Reading a minibinder's interface on a MarR-type protein, one substitution at a time

The most distinctive residue of this site is a lysine. The starting binder holds it with two aspartates, in a patch otherwise rich in greasy and aromatic side chains. The target is an HTH marR-type domain-containing protein from Paenibacillaceae, and the binder is an 86-residue minibinder. Every structure and every binding outcome described here is computed; none has been measured at the bench.

Target sequence: MKLDKREQLSNMVARQMMTLVANYAKILDNDLTGPQYYVLQTLAYEGQQTSSYFANALNVTLSAVTNLSNKLVSKGYIERVASSEDRRQVYLKITEQGREVEARMIAKYRELNEGLWSDFSDQEMDVLIASYEKMIEHLQLKIGRSNEDSQTND
Starting binder sequence: SGIFREAFTPENPAASYFLLFGVRFLIPLLEYLRSSPRTPASEELLEEMEATRRELLEVLDRRIEHTDDDDDREFLERMREDLRRV

Co-folded model of the target and the binder:
């Protein structure tokens, strides 16, 4: 065999990542821009966040985040909430209407993912599940070890 | 192959959400591939990712030209700048 299987698998993961990016992009269907949807989706999964968080995450000015969040507020998808611990700190929070937009997108992702597996036998899926469990466990142990090293500096 | 041109049309502005992840994944991958010893497999992947970089820059140019949202334009322009530097 000309190619090392480890190199072949690593290259296939990279190709898979780029191909999924394109496929997921094609199925998005909502009334938002990319950065608006980023804010909405992040609030749905991570909870309340500040405008500064999004300015850093999107690599745009705080003014840009303020403007796009005004548009999301105007659409009823998010609201602003004051912090009880720091009155100058304002958080963005998703509304129930905003969650409905995200739920529709999640349903589309689910349809795409189900189609992905339709060509696989149960045996093939069992092998893949076992393989991904091993990889995830390995990566999680590396993260846990790194965190412990950081915390042992007493 | 044009899959990114098909995925990131001006008619679907929300799609640039995934463009962000694609660009942020591609940049360090290109840096790694360009600096690593070459095998037939790594050369093939590098050629694919260089073509992907060119295609994504074309996508960014078109999206920037067609967006009428100043915040979306700023987002796309920052992303294009990052990808051009690679």
């Amino acid at each position: 065999m000309k190619l090392d299987k480890r190199e072949q698998l690593s290259n296939m993961v990279a190709r898979q990542m780029m191909t999924l990016v394109a496929n997921y992009a094609k199925i998005l269907d909502n009334d938002l821009t990319g950065p608006q949807y980023y804010v909405l989706q992040t609030l749905a999964y991570e909870g309340q966040q500040t405008s500064s968080y999004f300015a850093n995450a999107l690599n745009v000015t705080l003014s840009a985040v303020t403007n796009l969040s005004n548009k999301l507020v105007s659409k009823g998808y998010i609201e602003r909430v004051a912090s009880s611990e720091d009155r100058r700190q304002v958080y963005l929070k998703i509304t129930e209407q905003g969650r409905e937009v995200e739920a529709r997108m999640i349903a589309k992702y689910r349809e795409l993912n189900e189609g992905l597996w339709s060509d696989f036998s149960d045996q093939e899926m069992d092998v893949l599940i076992a393989s991904y469990e091993k990889m995830i466990e390995h990566l999680q142990l590396k993260i846990g070890r790194s965190n412990e090293d950081s915390q042992t500096n007493d | 192959s044009g899959i990114f041109r098909e995925a990131f049309t001006p008619e679907n502005p929300a799609a640039s959400y995934f463009l962000l992840f694609g660009v942020r994944f591609l940049i360090p991958l290109l840096e790694y591939l360009r600096s690593s010893p070459r095998t037939p497999a790594s050369e093939e992947l590098l050629e694919e990712m260089e073509a992907t970089r060119r295609e994504l820059l074309e996508v960014l140019d078109r999206r920037i030209e067609h967006t009428d949202d100043d915040d979306d334009r700023e987002f796309l322009e920052r992303m294009r700048e990052d990808l051009r530097r690679v």

That lysine is the target's K71, and its partners are the binder's D69 and D71. Elsewhere, the binder's first two helices cover target residues such as M18, A22, A25 and L28, its third helix meets E7, N11 and R15, and its fourth reaches V60 and T61. Each variant below is built from the parent, meaning the best design so far, and is compared with it.

1. Q: What does A41→V do at the start of the binder's third helix, where the small A41 packs against the target's E7 and its backbone hydrogen-bonds to N11? A: The variant is predicted to bind worse, so the parent stays. V41 keeps the backbone hydrogen bond and the E7 contact, and adds packing on N11. Away from the edit, D71 no longer packs on the target's L68. These contacts don't really explain the result.

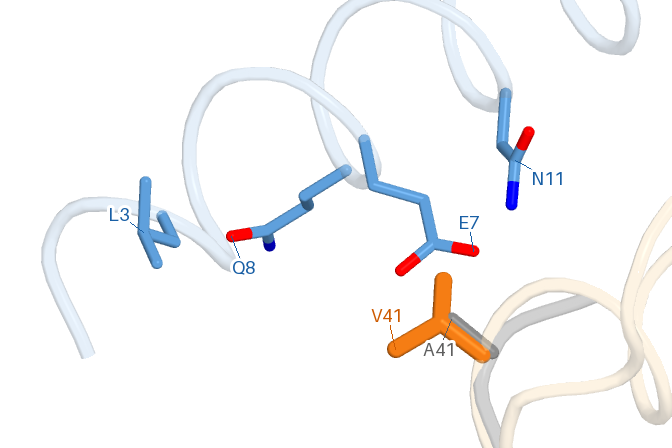
Close-up of A41→V near the target's E7 and N11, with the old side chain in gray, the new one in orange and the target's residues in blue. Each close-up shows one of several predicted models, with close polar atoms joined by dashes; the description keeps to bonds found in a majority of the models.

2. Q: What if F4→S and A14→Y are made together? F4, in the first helix, packs on the target's M18 and A22; A14, in the second, packs on L28 and shares a backbone hydrogen bond with L32. A: This pair is predicted to bind far worse, and the parent is unchanged. The model can't place the complex with confidence, so there are no new contacts to read. Serine is too small and polar to replace phenylalanine's greasy surface, and tyrosine is much bulkier than alanine; either could contribute.

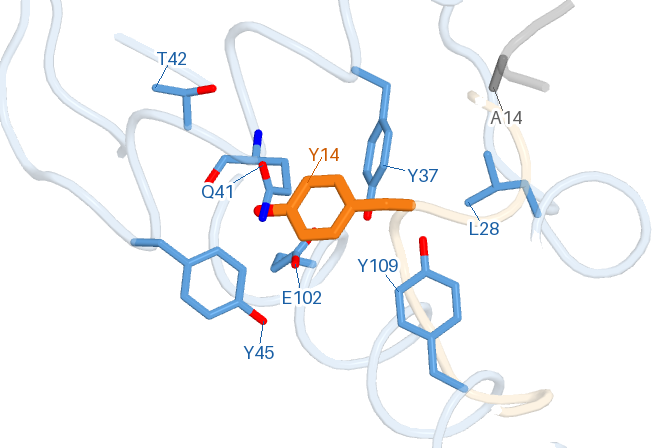
A14→Y laid onto the earlier design's pose, with the target's L28, Y37 and Y109 among the residues drawn.

3. Q: How much does one hydroxyl matter at Y17? This second-helix residue packs on the target's G34, Y37, Y38 and Q41 and hydrogen-bonds to Q41, and Y17→F removes only the hydroxyl. A: Predicted binding gets worse, and the parent holds. F17 still packs on G34, Y37 and Y38 but loses both its contacts with Q41. The missing hydrogen bond is the likely cost.

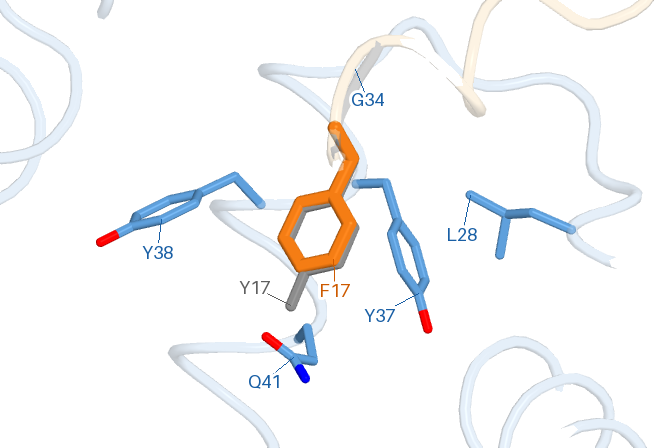
Close-up of Y17→F beside the target's G34, Y37, Y38 and Q41.

4. Q: Can the binder take L56→G along with D69→A? L56, in the third helix, only grazes the target's M18, while D69, in a loop, packs on T33 and forms a salt bridge with K71. A: The double variant is predicted to bind far worse and is dropped. No reliable pose comes out of the model. Alanine can't pair with a lysine, and glycine tends to loosen a helix, so either substitution may be to blame.

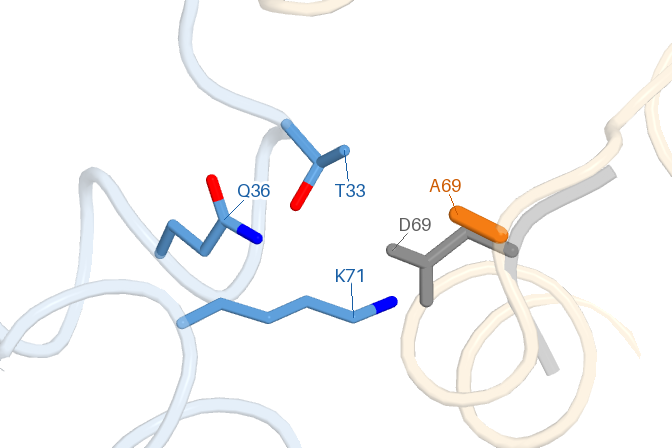
Close-up of D69→A with the target's T33, Q36 and K71.

5. Q: What happens when F4 gains a hydroxyl, as F4→Y, where the ring packs on the target's M18 and A22? A: This variant is predicted to bind better, and it becomes the parent. Y4 keeps both packing contacts and its side chain adds a hydrogen bond to the backbone of M18. That extra polar contact, won without giving up the ring, probably helps.

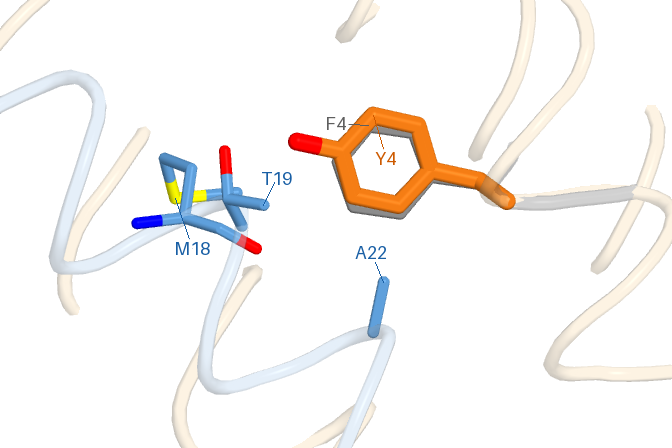
Close-up of F4→Y with the target's M18, T19 and A22.

6. Q: Does Y17→F fare differently when paired with D72→E? In this parent Y17 packs on the target's Y37, Y38 and Q41 and hydrogen-bonds to Q41, while D72, in the fourth helix, packs on T33. A: The pair is predicted to bind worse, leaving the parent in place. F17 touches more residues than before, L28 and G34 included, but the hydrogen bond to Q41 is gone. E72 still packs on T33. Hydrogen bonds from N12 and E74 and the salt bridge from D71 to K71 disappear as well. The loss of polar contacts fits the result, though the share due to D72→E is unknown.

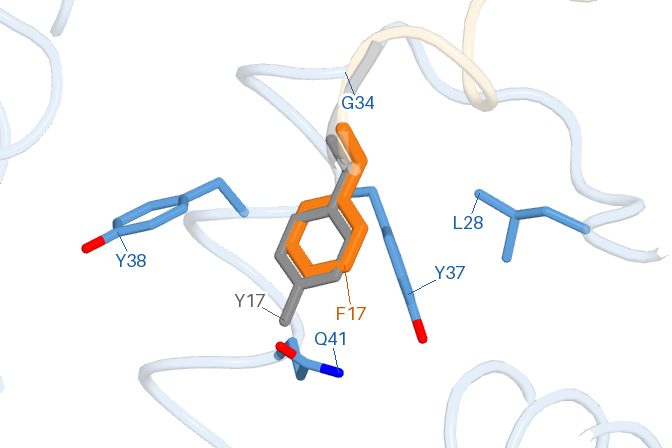
Close-up of Y17→F, from the variant that also carries D72→E, with the target's L28, G34, Y37, Y38 and Q41.

7. Q: What do L45→F and D72→H do together? L45, in the third helix, packs on the target's N11 and R15; D72 packs on T33. A: Together they are predicted to bind better, and the double variant is the new parent. F45 now packs on A14 as well as N11 and R15, and H72 reaches P35 in addition to T33. Larger side chains covering more of the target is a plausible reason, but the two substitutions are not separated.

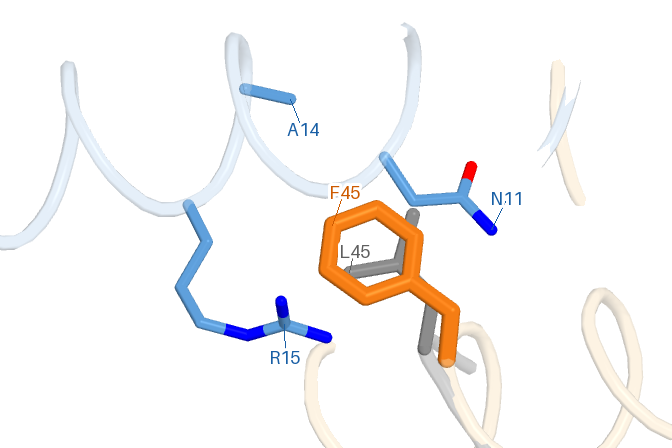
Close-up of L45→F with the target's N11, A14 and R15.

8. Q: Is there room for a bigger ring at F18, a second-helix residue that packs on the target's Y24, A25, L28 and Y109? The substitution is F18→W. A: Predicted binding is about the same, so the parent is kept. W18 holds all four contacts, adds packing on V21 and gains a hydrogen bond to Y109. Meanwhile D71 loses its salt bridge with K71, and E74 its hydrogen bonds to T61. The gains and losses may roughly cancel.

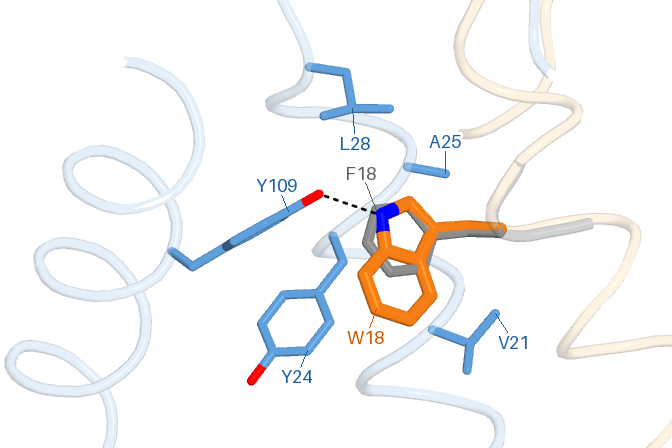
Close-up of F18→W with the target's V21, Y24, A25, L28 and Y109.

9. Q: What follows from N12→Y plus R24→M? The side chain of N12, in a loop, hydrogen-bonds to the backbone of the target's A25 and L28, and that of R24, in the second helix, to the backbone of A57. A: The variant is predicted to bind far worse, and the parent remains. Its pose is too uncertain to show contacts. Methionine can't form R24's hydrogen bond, and tyrosine is far larger than asparagine, but the blame can't be divided.

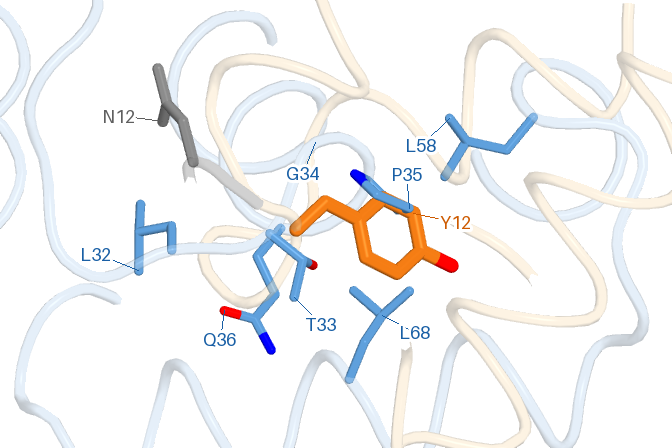
N12→Y laid onto the earlier design's pose, with the target's L32, T33, G34 and P35 among the residues drawn.

10. Q: What if the charge at E74 is reversed with E74→R? This fourth-helix residue packs on the target's V60 and T61 and hydrogen-bonds to T61's side chain and backbone. A: The change is predicted to bind worse; the parent carries on. R74 settles on nothing in the target, and contacts from L20, D71 and F75 fall away too. Losing E74's packing and hydrogen bonds is the simplest explanation.

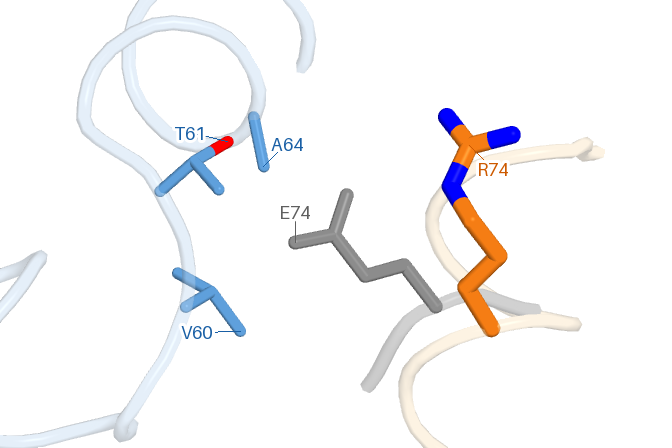
Close-up of E74→R with the target's V60, T61 and A64.

11. Q: Can histidine stand in for the tyrosine now at position 4? Y4→H comes with R24→G; Y4 packs on the target's M18 and A22, and R24 hydrogen-bonds to the backbone of A57. A: Predicted binding is far worse, and the parent is untouched. The model offers no trustworthy pose. Histidine is smaller and more polar than tyrosine, and glycine has no side chain to hydrogen-bond with, so both are suspects.

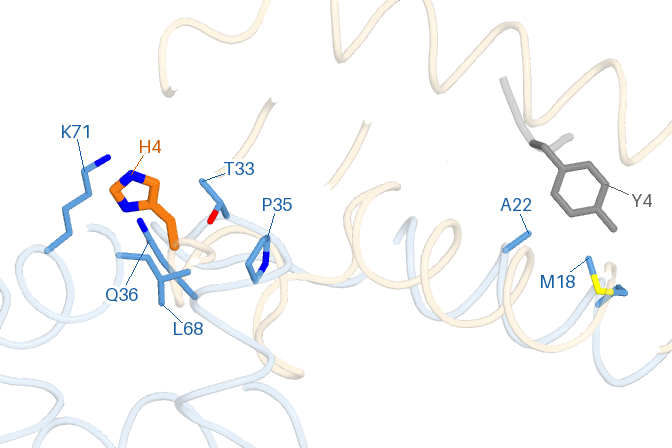
Y4→H laid onto the earlier design's pose, with the target's M18 and A22 among the residues drawn.

12. Q: How does the binder respond to A41→N with F75→L? A41 lightly touches the target's L3, E7 and N11, while F75, in the fourth helix, packs on P35, L58 and V60. A: Far worse, by prediction, so the parent stands. Again the complex can't be placed confidently. Leucine offers less surface than phenylalanine, which may matter at F75, but the variant doesn't isolate it.

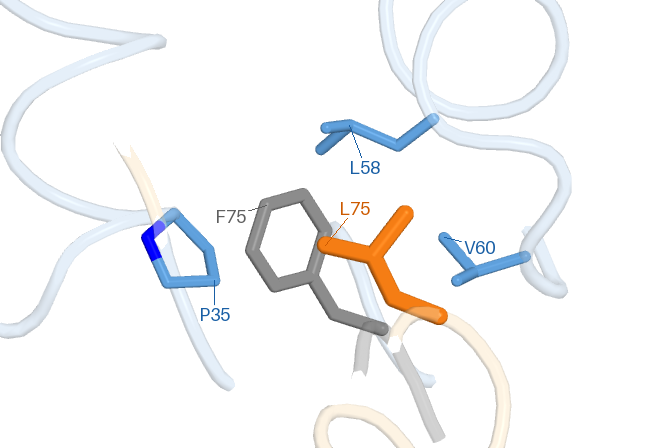
Close-up of F75→L with the target's P35, L58 and V60.

13. Q: What do L20→A and F25→D do to the second helix? L20 packs on the target's Y38, and F25 packs on A14, M17 and M18. A: The variant is predicted to bind far worse and goes no further. A20 makes no lasting contact, and D25 only brushes M17 and M18. R24 also loses its hydrogen bond to A57. A charged side chain is a poor match for methionines, which probably contributes, alongside the leucine's lost bulk.

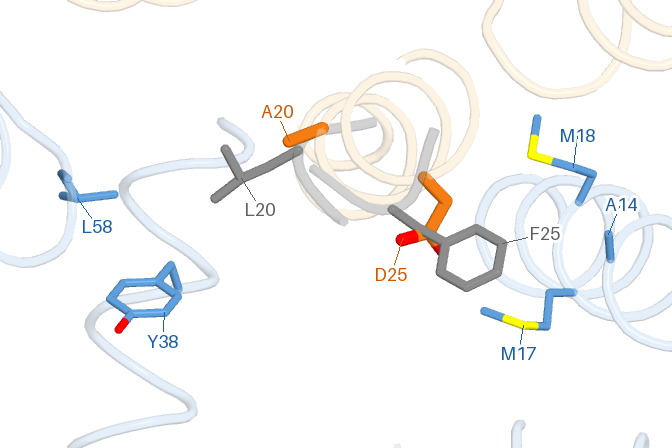
Close-up of F25→D and L20→A with the target's A14, M17, M18, Y38 and L58.

14. Q: Can P13→N and R24→T be accommodated? P13, at the start of the second helix, packs on the target's T33 and shares a backbone hydrogen bond with G34; R24 hydrogen-bonds to the backbone of A57. A: This one is predicted to bind far worse, and the parent keeps its place. There is no dependable pose to inspect. Threonine is much shorter than arginine and may not reach A57, though P13→N could be equally responsible.

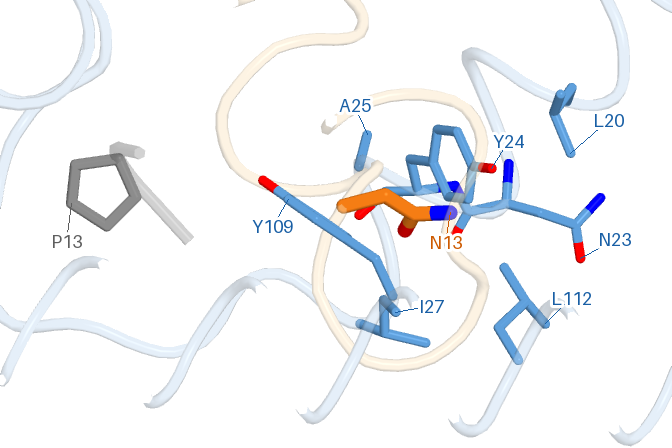
P13→N laid onto the earlier design's pose, with the target's L20, N23, Y24 and Y109 among the residues drawn.

15. Q: What about F21→K with D71→E? F21, in the second helix, barely meets the target's Y38. D71 packs on A64 and N67, hydrogen-bonds to N67 and forms a salt bridge with K71. A: The pair is predicted to bind better and becomes the parent. E71 keeps all of those contacts and adds packing on L68, while K21 lightly touches V21 and Y38. Glutamate's extra length may help, but F21→K could share the credit.

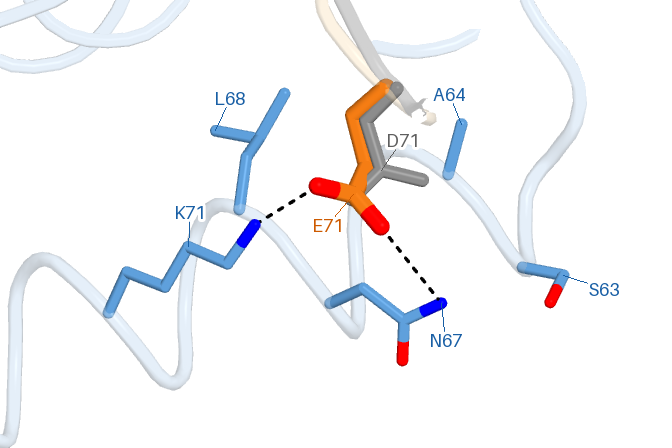
Close-up of D71→E with the target's S63, A64, N67, L68 and K71.

16. Q: What happens with N12→L and Y17→D? N12 hydrogen-bonds to the backbone of the target's A25 and L28; Y17 packs on G34, Y37 and Y38 and hydrogen-bonds to Q41. A: The model predicts far worse binding, and the parent is retained. No confident arrangement emerges. Leucine can't replace asparagine's hydrogen bonds, and aspartate lacks tyrosine's ring, so either loss could be serious.

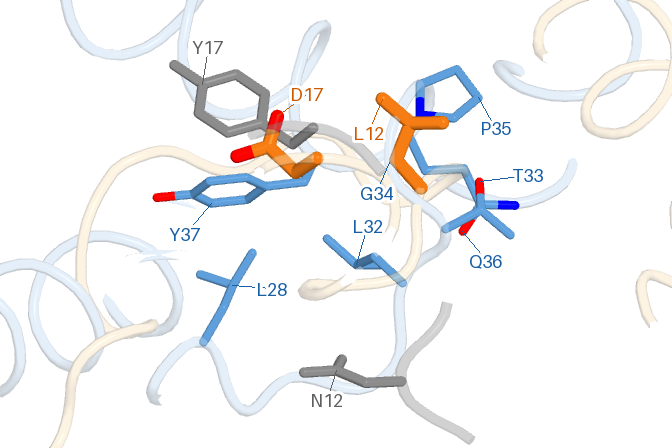
Y17→D and N12→L laid onto the earlier design's pose, with the target's L28, G34 and Y37 among the residues drawn.

17. Q: Does the charge at E6 matter? This first-helix residue only skims the target's K26, and E6→L swaps its acid for a greasy side chain. A: Predicted binding is essentially unchanged, so the parent is not replaced. L6 skims K26 just as lightly. With so little contact before or after, a small effect is unsurprising.

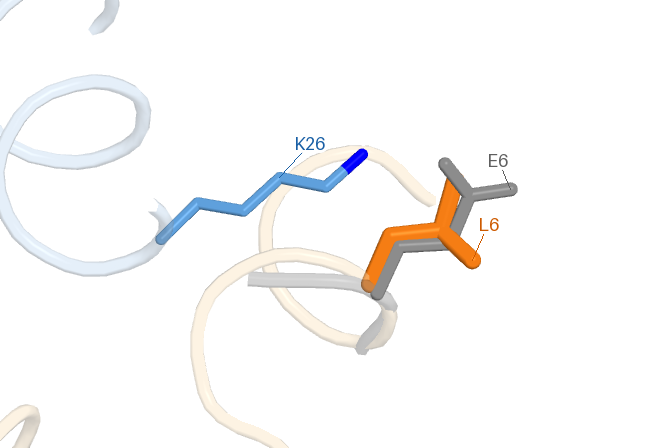
Close-up of E6→L with the target's K26.

The best design overall is therefore the variant from trial 15, which carries F4→Y, F21→K, L45→F, D71→E and D72→H. It is predicted to bind far better than the starting binder.

Final binder sequence: SGIYREAFTPENPAASYFLLKGVRFLIPLLEYLRSSPRTPASEEFLEEMEATRRELLEVLDRRIEHTDDDEHREFLERMREDLRRV

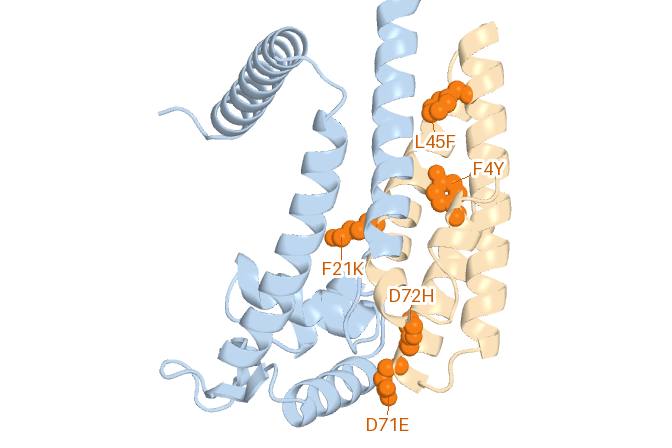
The whole final complex, with the target in pale blue, the binder in pale orange and the side chains that differ from the start as orange spheres.

What does this target want from a binder? The predictions favor aromatic rings with a well-placed hydroxyl. At position 4, tyrosine beats phenylalanine beside M18 and A22, and at position 17, tyrosine's hydrogen bond to Q41 looks worth keeping. Position 18 accepts phenylalanine or tryptophan against Y24, A25, L28 and Y109. Phenylalanine suits position 45, near N11, A14 and R15, though it arrived together with H72.

Polar side chains matter at the edges. An acid at position 74 is favored over arginine beside T61. An acid at 71 suits K71, and the longer glutamate looks promising, though it was tested only with F21→K. The weight of the salt bridge itself is unclear, since the F18→W variant loses it with little predicted change. Position 6 seems free to vary.

Some positions call for caution. Valine at 41 is predicted to hurt, so a small residue looks safest there. Keeping N12, P13, R24 and F75 is prudent, as is a greasy residue at 25, although changes at these sites were only tried in pairs. R24 was replaced three times, each time with a partner and each time with far worse predicted binding, which is suggestive rather than proof.